# Substitutions in a minibinder against TonB

The target is the energy transducer TonB from Saccharicrinis aurantiacus.

Target sequence: MKNFLLFIYFLAYSSLAYAQADSAYIIVDKVPVLKQNNGKVQKAINKALQYPFADMIAQIEGEVLVSFVITSEGIMSDIEVVEGLTETLNKEALRAVLLLKKWKPGKLDGELVNTRLTIPVHFKLSAEQHDLANKLKPMYSNGKNPLFVLDNKKVNGLSEIEYFNVRSIRVIKGEKATLLFGSDARDGVVVIETKRGTYPQYQMY

Starting binder: MDEEIKRFFLEEVRKLREKFGDGAEQAAAEIYQYFLFGDGGSKSDFRRFAQRKFRKFPREFRKEFRKFLRELLKR

A model of the two together, with the target as the first chain:
């Protein structure tokens, strides 16, 4: 505690002229604490994260850095991506971070203050997701366009799948595909089922 | 948080600032926040983030910083 306070005073002394007009501090005595998942921010994010299907199939991994302010009242504001990956991964990272709603504010010199945080959102594929991506990639060769069916609805492409956790994927090819789904399925069908009731963007709270 | 790790981080950042000036304060704060909130990442993810933050600093700084990273990740 004492050595940490000395560090904070050292950095605060150096950055006093750097303070923003909105009074959001980057270096504080006590950082904001998330009031869910026992303060485990990455655990809360991972619980909410939905890997966009297009990015999963493209096997795009990495981290997105999200910056935001926790006000002296414990409210999140001013959220933005400061180091991104793809547009769809950036959008998903923002969505997941916005679900971190309850915060204990930061403190500086005994006072509750606005605090700016920058945190990573990690996107890492499982071995199963890597295997799936490798299995599906050949279906797009040389102008082929498989039909995608998401929870019994035809969708226009991979971008419409980015918001769902996938429970299962089935591939139907050849004459069976066209018999079941019509001429739109001439290059095959990928039938996707999602998990129900686990993600806030389509849950009515 | 481990108090020994906090103390080590604070001491090493002070040494880096004394040698290389005030330009490290923003990067130090970001590294500290990543250390606090990046518990879902690996040691290699932390190392890559930290190296990216300091890549624009002089070669001498990056040498000292790599020593700092090695000591931090042993703990």
């Amino acid at each position: 505690m004492k050595n940490f306070l000395l560090f904070i005073y050292f950095l605060a002394y150096s950055s006093l002229a750097y303070a923003q007009a909105d009074s959001a501090y980057i270096i504080v005595d006590k950082v904001p604490v998330l009031k869910q998942n026992n303060g485990k921010v990455q655990k809360a994010i991972n619980k909410a994260l939905q890997y966009p299907f297009a990015d999963m199939i493209a096997q795009i991994e990495g981290e997105v850095l999200v910056s935001f302010v926790i006000t002296s009242e414990g409210i999140m504001s001013d959220i933005e991506v400061v180091e991104g990956l793809t547009e769809t991964l950036n959008k998903e990272a923002l969505r997941a971070v916005l679900l971190l709603k309850k915060w204990k504010p930061g403190k500086l010199d005994g006072e509750l203050v606005n605090t700016r945080l920058t945190i990573p959102v990690h996107f890492k594929l499982s071995a199963e997701q890597h295997d799936l991506a490798n299995k599906l990639k050949p279906m797009y060769s040389n102008g082929k366009n498989p039909l995608f069916v998401l929870d019994n609805k035809k969708v226009n492409g991979l971008s419409e799948i980015e918001y769902f956790n996938v429970r299962s994927i089935r591939v139907i090819k050849g004459e069976k595909a066209t018999l079941l789904f019509g001429s739109d399925a001439r290059d095959g069908v990928v039938v996707i089922e999602t998990k129900r009731g686990t993600y806030p963007q389509y849950q009515m709270y | 948080m481990d108090e020994e790790i906090k103390r080590f981080f604070l001491e090493e950042v002070r040494k880096l600032r004394e040698k290389f000036g005030d330009g490290a304060e923003q990067a130090a704060a970001e590294i500290y926040q990543y250390f606090l909130f990046g518990d879902g990442g690996s040691k290699s993810d932390f190392r890559r983030f930290a190296q990216r933050k300091f890549r624009k600093f002089p070669r001498e700084f990056r040498k000292e910083f790599r020593k700092f990273l090695r000591e931090l990740l042993k703990r």

None of these binders has been made or assayed; all structures and outcomes are computed predictions.

## 1. D45H

Problem: What does D45H, in the binder's third helix, do to the complex?

Solution: The score is essentially unchanged, so the starting design remains the running best. D45 puts a negative charge near the target's E63, whereas histidine rests against the target's H122. Relieving that repulsion apparently matters little.

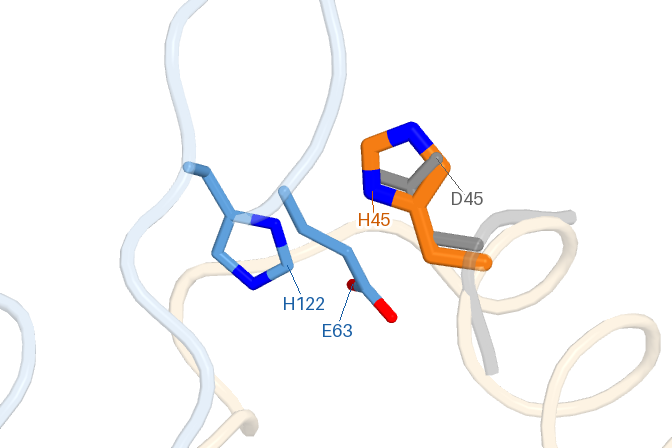
D45H beside target E63 and H122, with the old side chain gray, the new one orange and target residues blue. Each close-up shows one of several predicted models, with close polar atoms joined by dashes; the description keeps to bonds found in a majority of the models.

## 2. G38N

Problem: How does G38N, in the loop after binder helix 2, fare?

Solution: It is predicted to stabilize the complex and becomes the running best. Glycine only grazes the target's Q42, P120 and H122, while asparagine's amide hydrogen-bonds to H122. The pose shifts, bringing binder Y34 against target L65 and binder D45 against H122. The new bond and the new seating may both contribute.

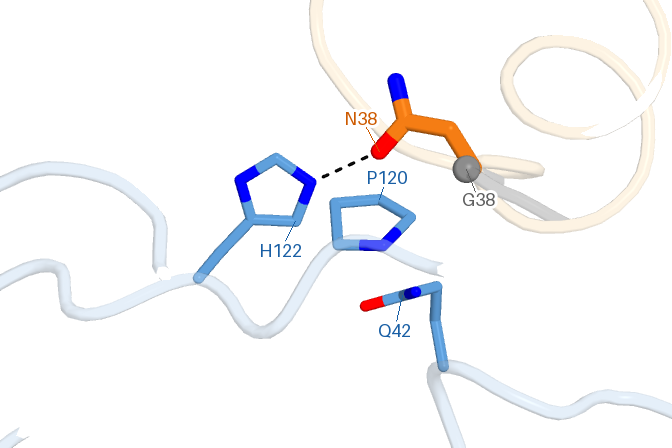
G38N with target Q42, P120 and H122.

## 3. K6Q/F37Y

Problem: What follows from K6Q/F37Y, in binder helices 1 and 2?

Solution: The variant is superior by the score, and both substitutions are carried forward. Y37 keeps phenylalanine's contacts with the target's hydrophobic V41, L117 and I119 and its backbone hydrogen bond to Q42. It also reaches V31 and hydrogen-bonds to the backbone of P32, as its hydroxyl allows. Q6 retains lysine's hold on target D29 and adds a bond to the V28 backbone, while binder V13 meets target I27. Neither substitution can be credited separately.

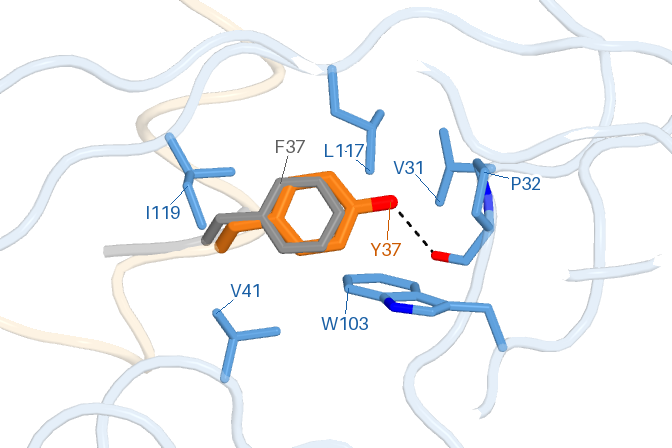
F37Y among target V31, P32, V41, W103, L117 and I119.

## 4. K56D

Problem: Does K56D, a charge reversal in the loop after binder helix 3, matter?

Solution: The score hardly moves, and the running best stands. Neither side chain keeps in contact with the target. Binder V13 loses touch with target I27 at no evident cost.

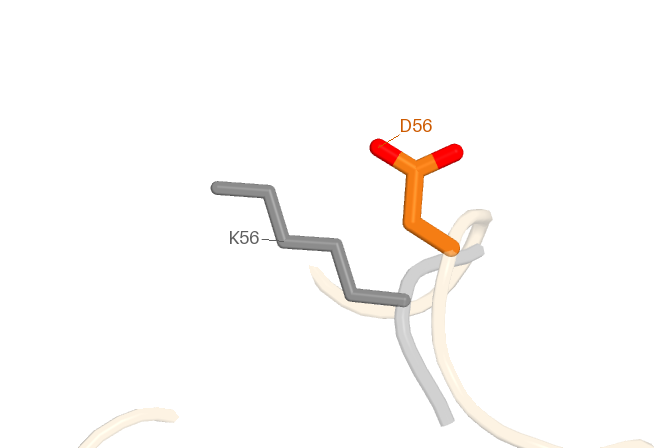
K56D, with no target residue near enough to draw.

## 5. K53L/R55Q

Problem: What is the effect of K53L/R55Q, in binder helix 3?

Solution: The pair is predicted to destabilize the complex and is dropped. K53 forms a salt bridge with the target's E83, which uncharged leucine cannot replace. Position 55 stays off the target either way, so the lost bridge is the likelier cause.

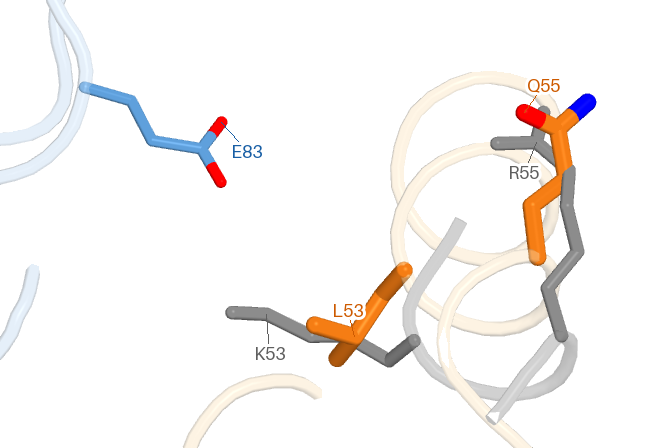
K53L/R55Q with target E83.

## 6. D39A/F49I

Problem: How does the binder respond to D39A/F49I, in the loop after helix 2 and in helix 3?

Solution: This variant is far inferior by the score and is discarded. D39 lies against the target's K40, V41 and Q42 and hydrogen-bonds to the backbone of V41, Q42 and K43, probably capping a helix start with its carboxylate. Alanine merely brushes Q42. At position 49, phenylalanine's contact with target L65 gives way to isoleucine's with E63 and P120.

The pose shifts too. Binder R48 gains a salt bridge to target E63 and Y34 meets T118, but Y34 loses its hydrogen bond to E63, and binder Q6 and V13 lose packing contacts. Either substitution could be responsible.

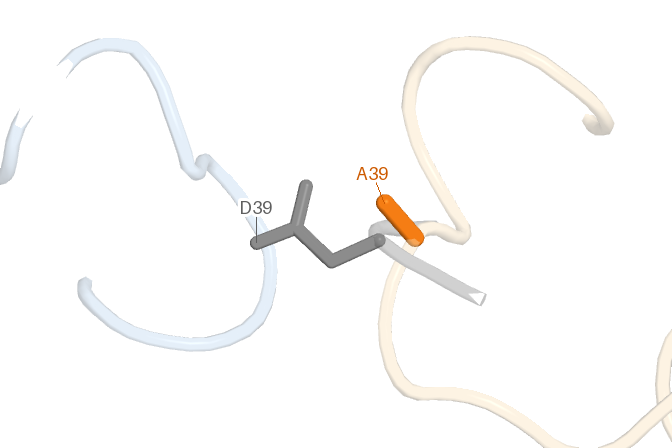
D39A, with the old binder laid onto the new pose and no target residue near enough to draw.

## 7. K53L

Problem: What does K53L do by itself?

Solution: It is predicted to destabilize the complex, so lysine stays. The salt bridge to target E83 disappears again, and binder Q6 no longer nestles against target D29. K53L is therefore enough to account for the setback in variant 5, probably because E83 favors a positive partner.

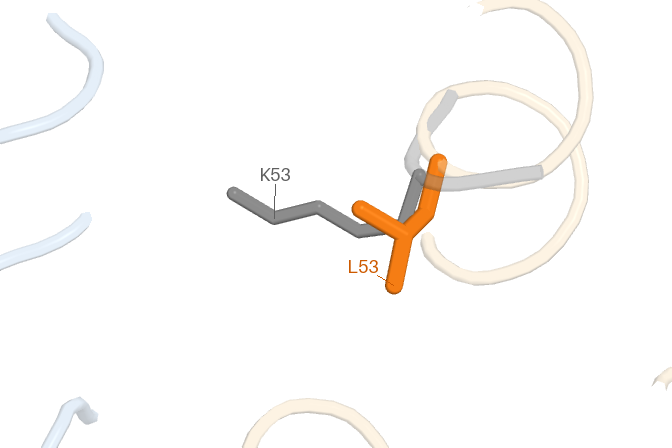
K53L, with the old binder laid onto the new pose and no target residue near enough to draw.

## 8. E30F/F46V/F54I

Problem: Where does E30F/F46V/F54I, spanning binder helices 2 and 3, leave the design?

Solution: Superior by the score, it becomes the running best with all its substitutions. F30 skims the target's T118, where glutamate had no lasting contact, and positions 46 and 54 stay off the target. Binder Q6 even loses its hydrogen bond to the backbone of target D29. The contacts do not explain the gain, though the binder's own helix packing may be involved.

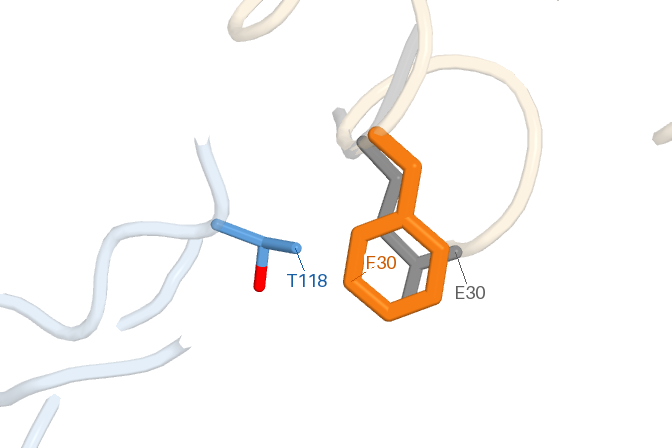
E30F beside target T118.

## 9. D22K/A29F

Problem: What comes of D22K/A29F, both in binder helix 2?

Solution: The pair is inferior by the score and is not kept. Position 22 engages the target in neither form. A29 sits against target I27, and phenylalanine reaches I26 as well, while binder L10 meets target D29. However, binder Q33 loses its hydrogen bond to the I26 backbone, suggesting that the ring crowds this spot.

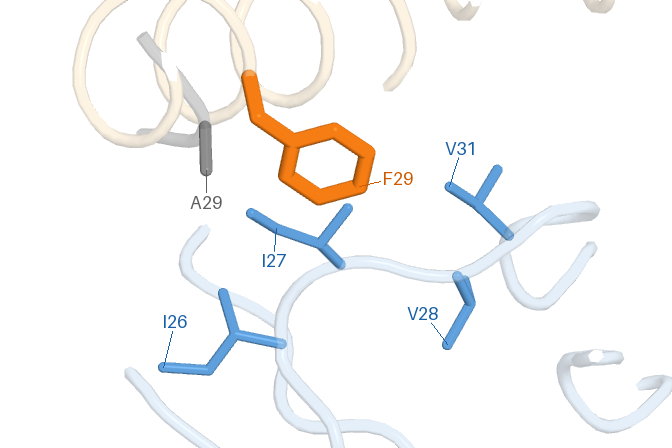
A29F with target I26, I27, V28 and V31.

## 10. Q33N/R52Y/K53L

Problem: What is predicted for Q33N/R52Y/K53L, in binder helices 2 and 3?

Solution: It is predicted to destabilize the complex greatly, and the running best stays. Q33 hydrogen-bonds to the backbone of target I26, R116 and T118. The shorter asparagine keeps only the T118 bond and the contact with L117. R52's salt bridges to target E63 and E83 vanish, as does K53's to E83, with tyrosine only grazing E83. Binder D45 also comes near the like-charged E63. These losses probably add up, but their shares are unknown.

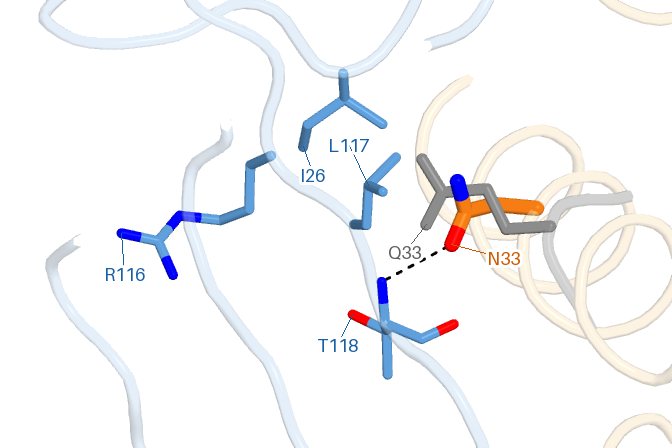
Q33N with target I26, R116, L117 and T118.

## 11. S44A/D45Q/K56D

Problem: Does S44A/D45Q/K56D, in and just after binder helix 3, change the outcome?

Solution: The variant scores about level with the running best and is not adopted. Q45 hydrogen-bonds to target H122, which aspartate only brushed, and binder Y37 gains contact with target W103. Positions 44 and 56 remain off the target. As in variant 1, closer contact between position 45 and H122 brings no clear benefit.

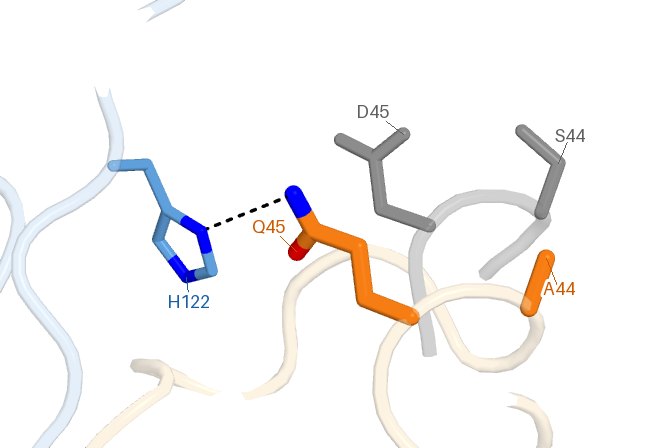
D45Q and S44A with target H122.

## 12. R55Q

Problem: What does R55Q do by itself?

Solution: It makes no real difference to the score, and arginine is retained. Neither residue holds a contact with the target, which fits K53L being the costly part of variant 5.

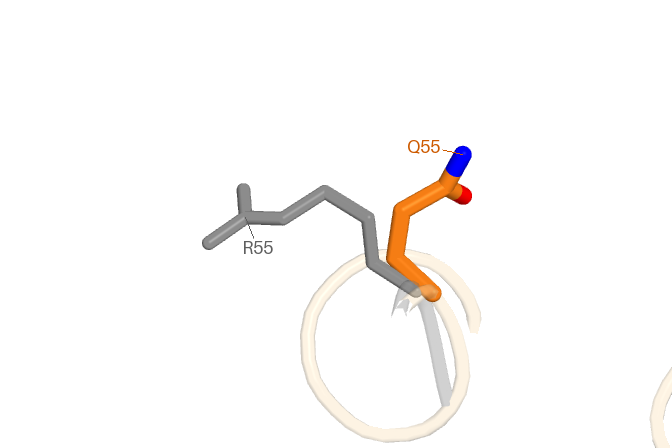
R55Q, with no target residue near enough to draw.

## 13. Y37V/K53Y

Problem: How does Y37V/K53Y, in binder helices 2 and 3, compare?

Solution: Far inferior by the score, it is set aside. The prediction cannot place this binder reliably, so its new contacts are unknown. Valine is presumably too small to span target V31, V41, L117 and I119, and it has no hydroxyl for the P32 backbone. Tyrosine at 53 lacks lysine's charge for target E83. The two effects cannot be separated.

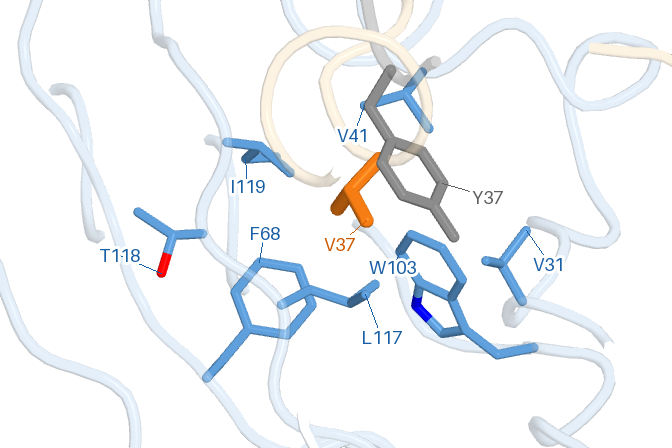
Y37V laid onto the earlier design's pose, with target V31, V41, F68, W103, L117, T118 and I119.

## 14. E25I/R52F

Problem: What happens with E25I/R52F, in binder helices 2 and 3?

Solution: The pair is predicted to destabilize the complex and is left behind. Isoleucine leans on target I27 just as glutamate does. Phenylalanine gives up R52's salt bridges to target E63 and E83 for a glancing contact with E83. An aromatic ring suits this acidic patch poorly, making R52F the likelier cause, though it is not tried alone.

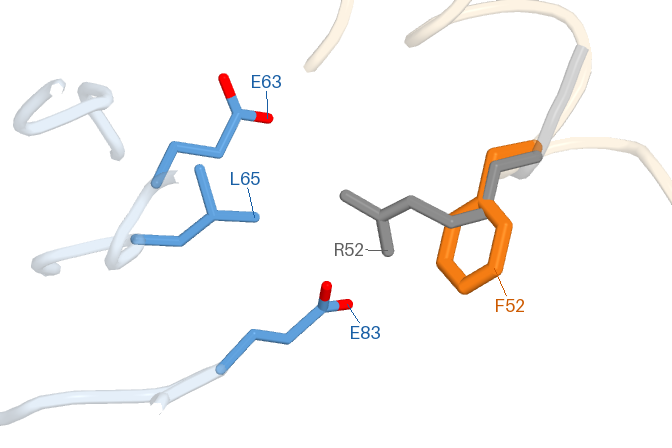
R52F with target E63, L65 and E83.

## 15. A29F

Problem: What does A29F do without D22K?

Solution: It is inferior by the score, so alanine stays. The ring again adds target I26 to its contact with I27, binder L10 meets target D29, and binder Q33 loses its bond to the I26 backbone. A29F suffices to explain variant 9, and the added packing seems not to repay the lost hydrogen bond.

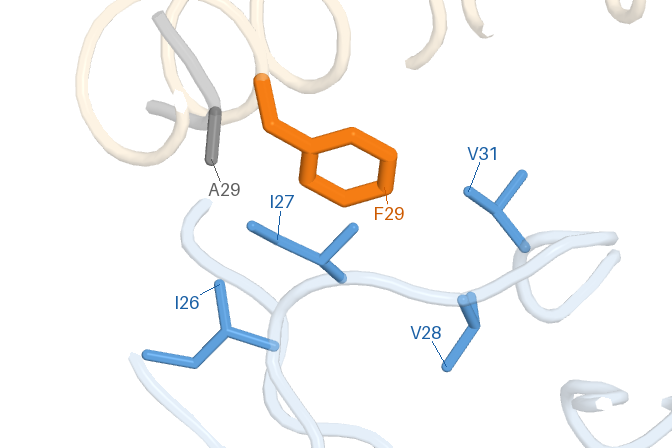
A29F alone, beside target I26, I27, V28 and V31.

## 16. E25Y/N38D/D45N

Problem: What results from E25Y/N38D/D45N, in binder helix 2, the following loop and helix 3?

Solution: The combination is predicted to destabilize the complex and is not carried forward. Position 25 still meets target I27, position 38 still hydrogen-bonds to target H122, and position 45 still brushes H122. These unchanged contacts leave the decline unexplained.

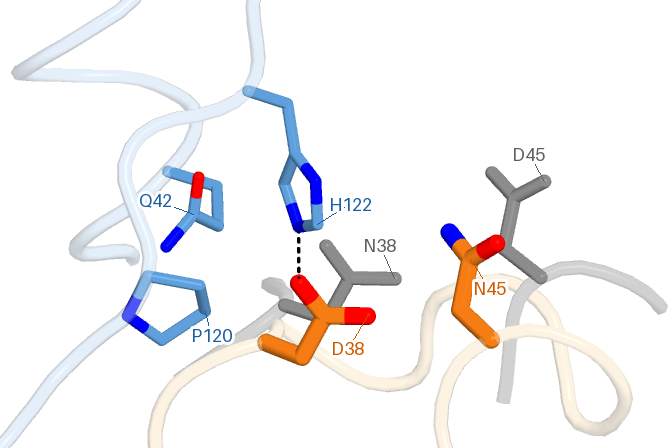
N38D and D45N with target Q42, P120 and H122.

## 17. L36Y

Problem: How does L36Y, in binder helix 2, affect the design?

Solution: The score stays about where it was, and leucine remains. Both side chains rest against target V31, so the ring and hydroxyl seem to be accommodated without adding anything.

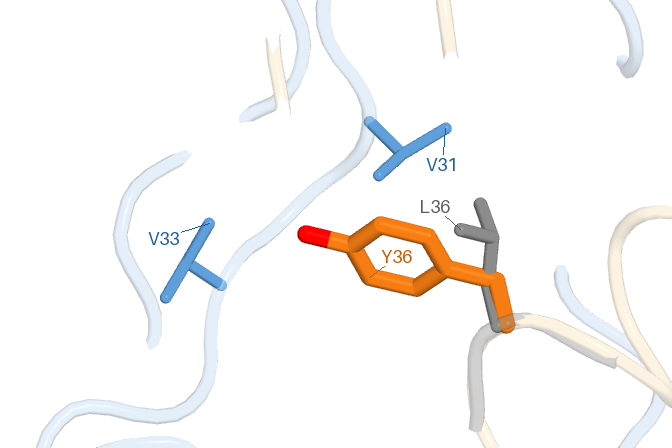
L36Y with target V31 and V33.

## 18. E3D/Q6E/A29Q

Problem: What is the effect of E3D/Q6E/A29Q, in binder helices 1 and 2?

Solution: The variant is inferior by the score and is not kept. The shorter D3 loses glutamate's salt bridge to target K30, but E6 forms one where glutamine made only light contact. Q29 keeps alanine's contact with target I27, touches I26 and hydrogen-bonds to its backbone, while binder Q33 loses its own bond there. The echo of A29F suggests that bulk at 29 is the trouble, though the other substitutions may contribute.

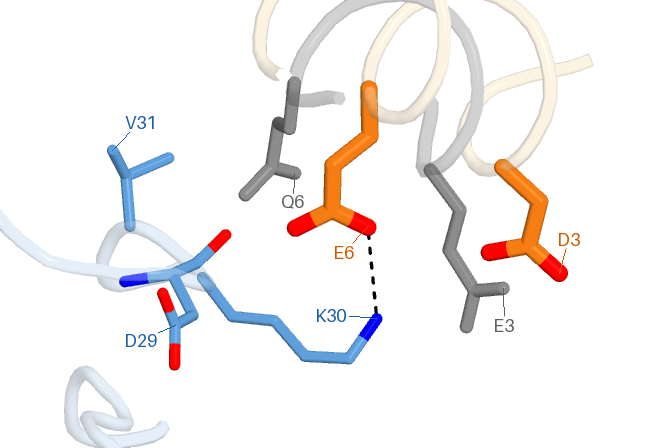
Q6E and E3D with target D29, K30 and V31.

## The overall best and what TonB wants

Variant 8 is the overall best, far superior to the start by the score and with a confidently predicted interface. It carries K6Q/E30F/F37Y/G38N/F46V/F54I.

Final binder: MDEEIQRFFLEEVRKLREKFGDGAEQAAAFIYQYFLYNDGGSKSDVRRFAQRKIRKFPREFRKEFRKFLRELLKR

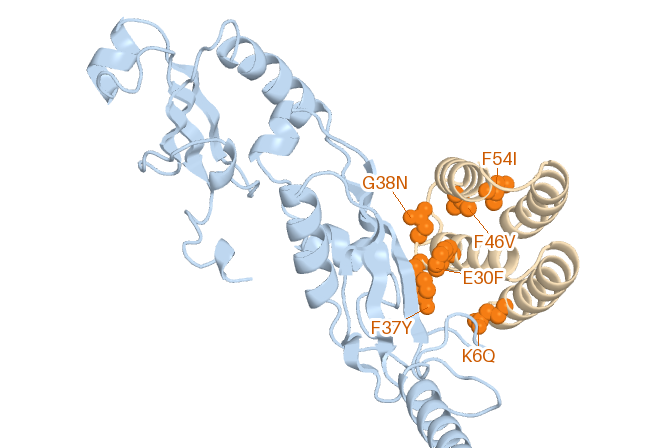
The final complex, with the target pale blue, the binder pale orange and side chains that differ from the start as orange spheres.

The predictions favor an interface centered on binder helix 2 and the following loop. They point to tyrosine at 37 for the hydrophobic patch of target V31, V41, L117 and I119, glutamine at 33 to reach the target's backbone, and a small alanine at 29 beside it. Binder Y34, never varied, lies against target E63, L65 and P120.

In the loop, they favor asparagine at 38 for target H122 and aspartate at 39 for the backbone of target V41 to K43. In helix 3, they favor phenylalanine at 49 against target L65, with positive R52 and K53 facing the acidic patch of E63 and E83. The support for positions 33, 37, 39, 49 and 52 comes from combined substitutions and is less certain.

Binder positions 36, 45, 55 and 56 tolerate some change without predicted gain. The predictions weigh against enlarging position 29, shortening 33, 37 or 39, and replacing the positive charges at 52 and 53 with hydrophobic side chains.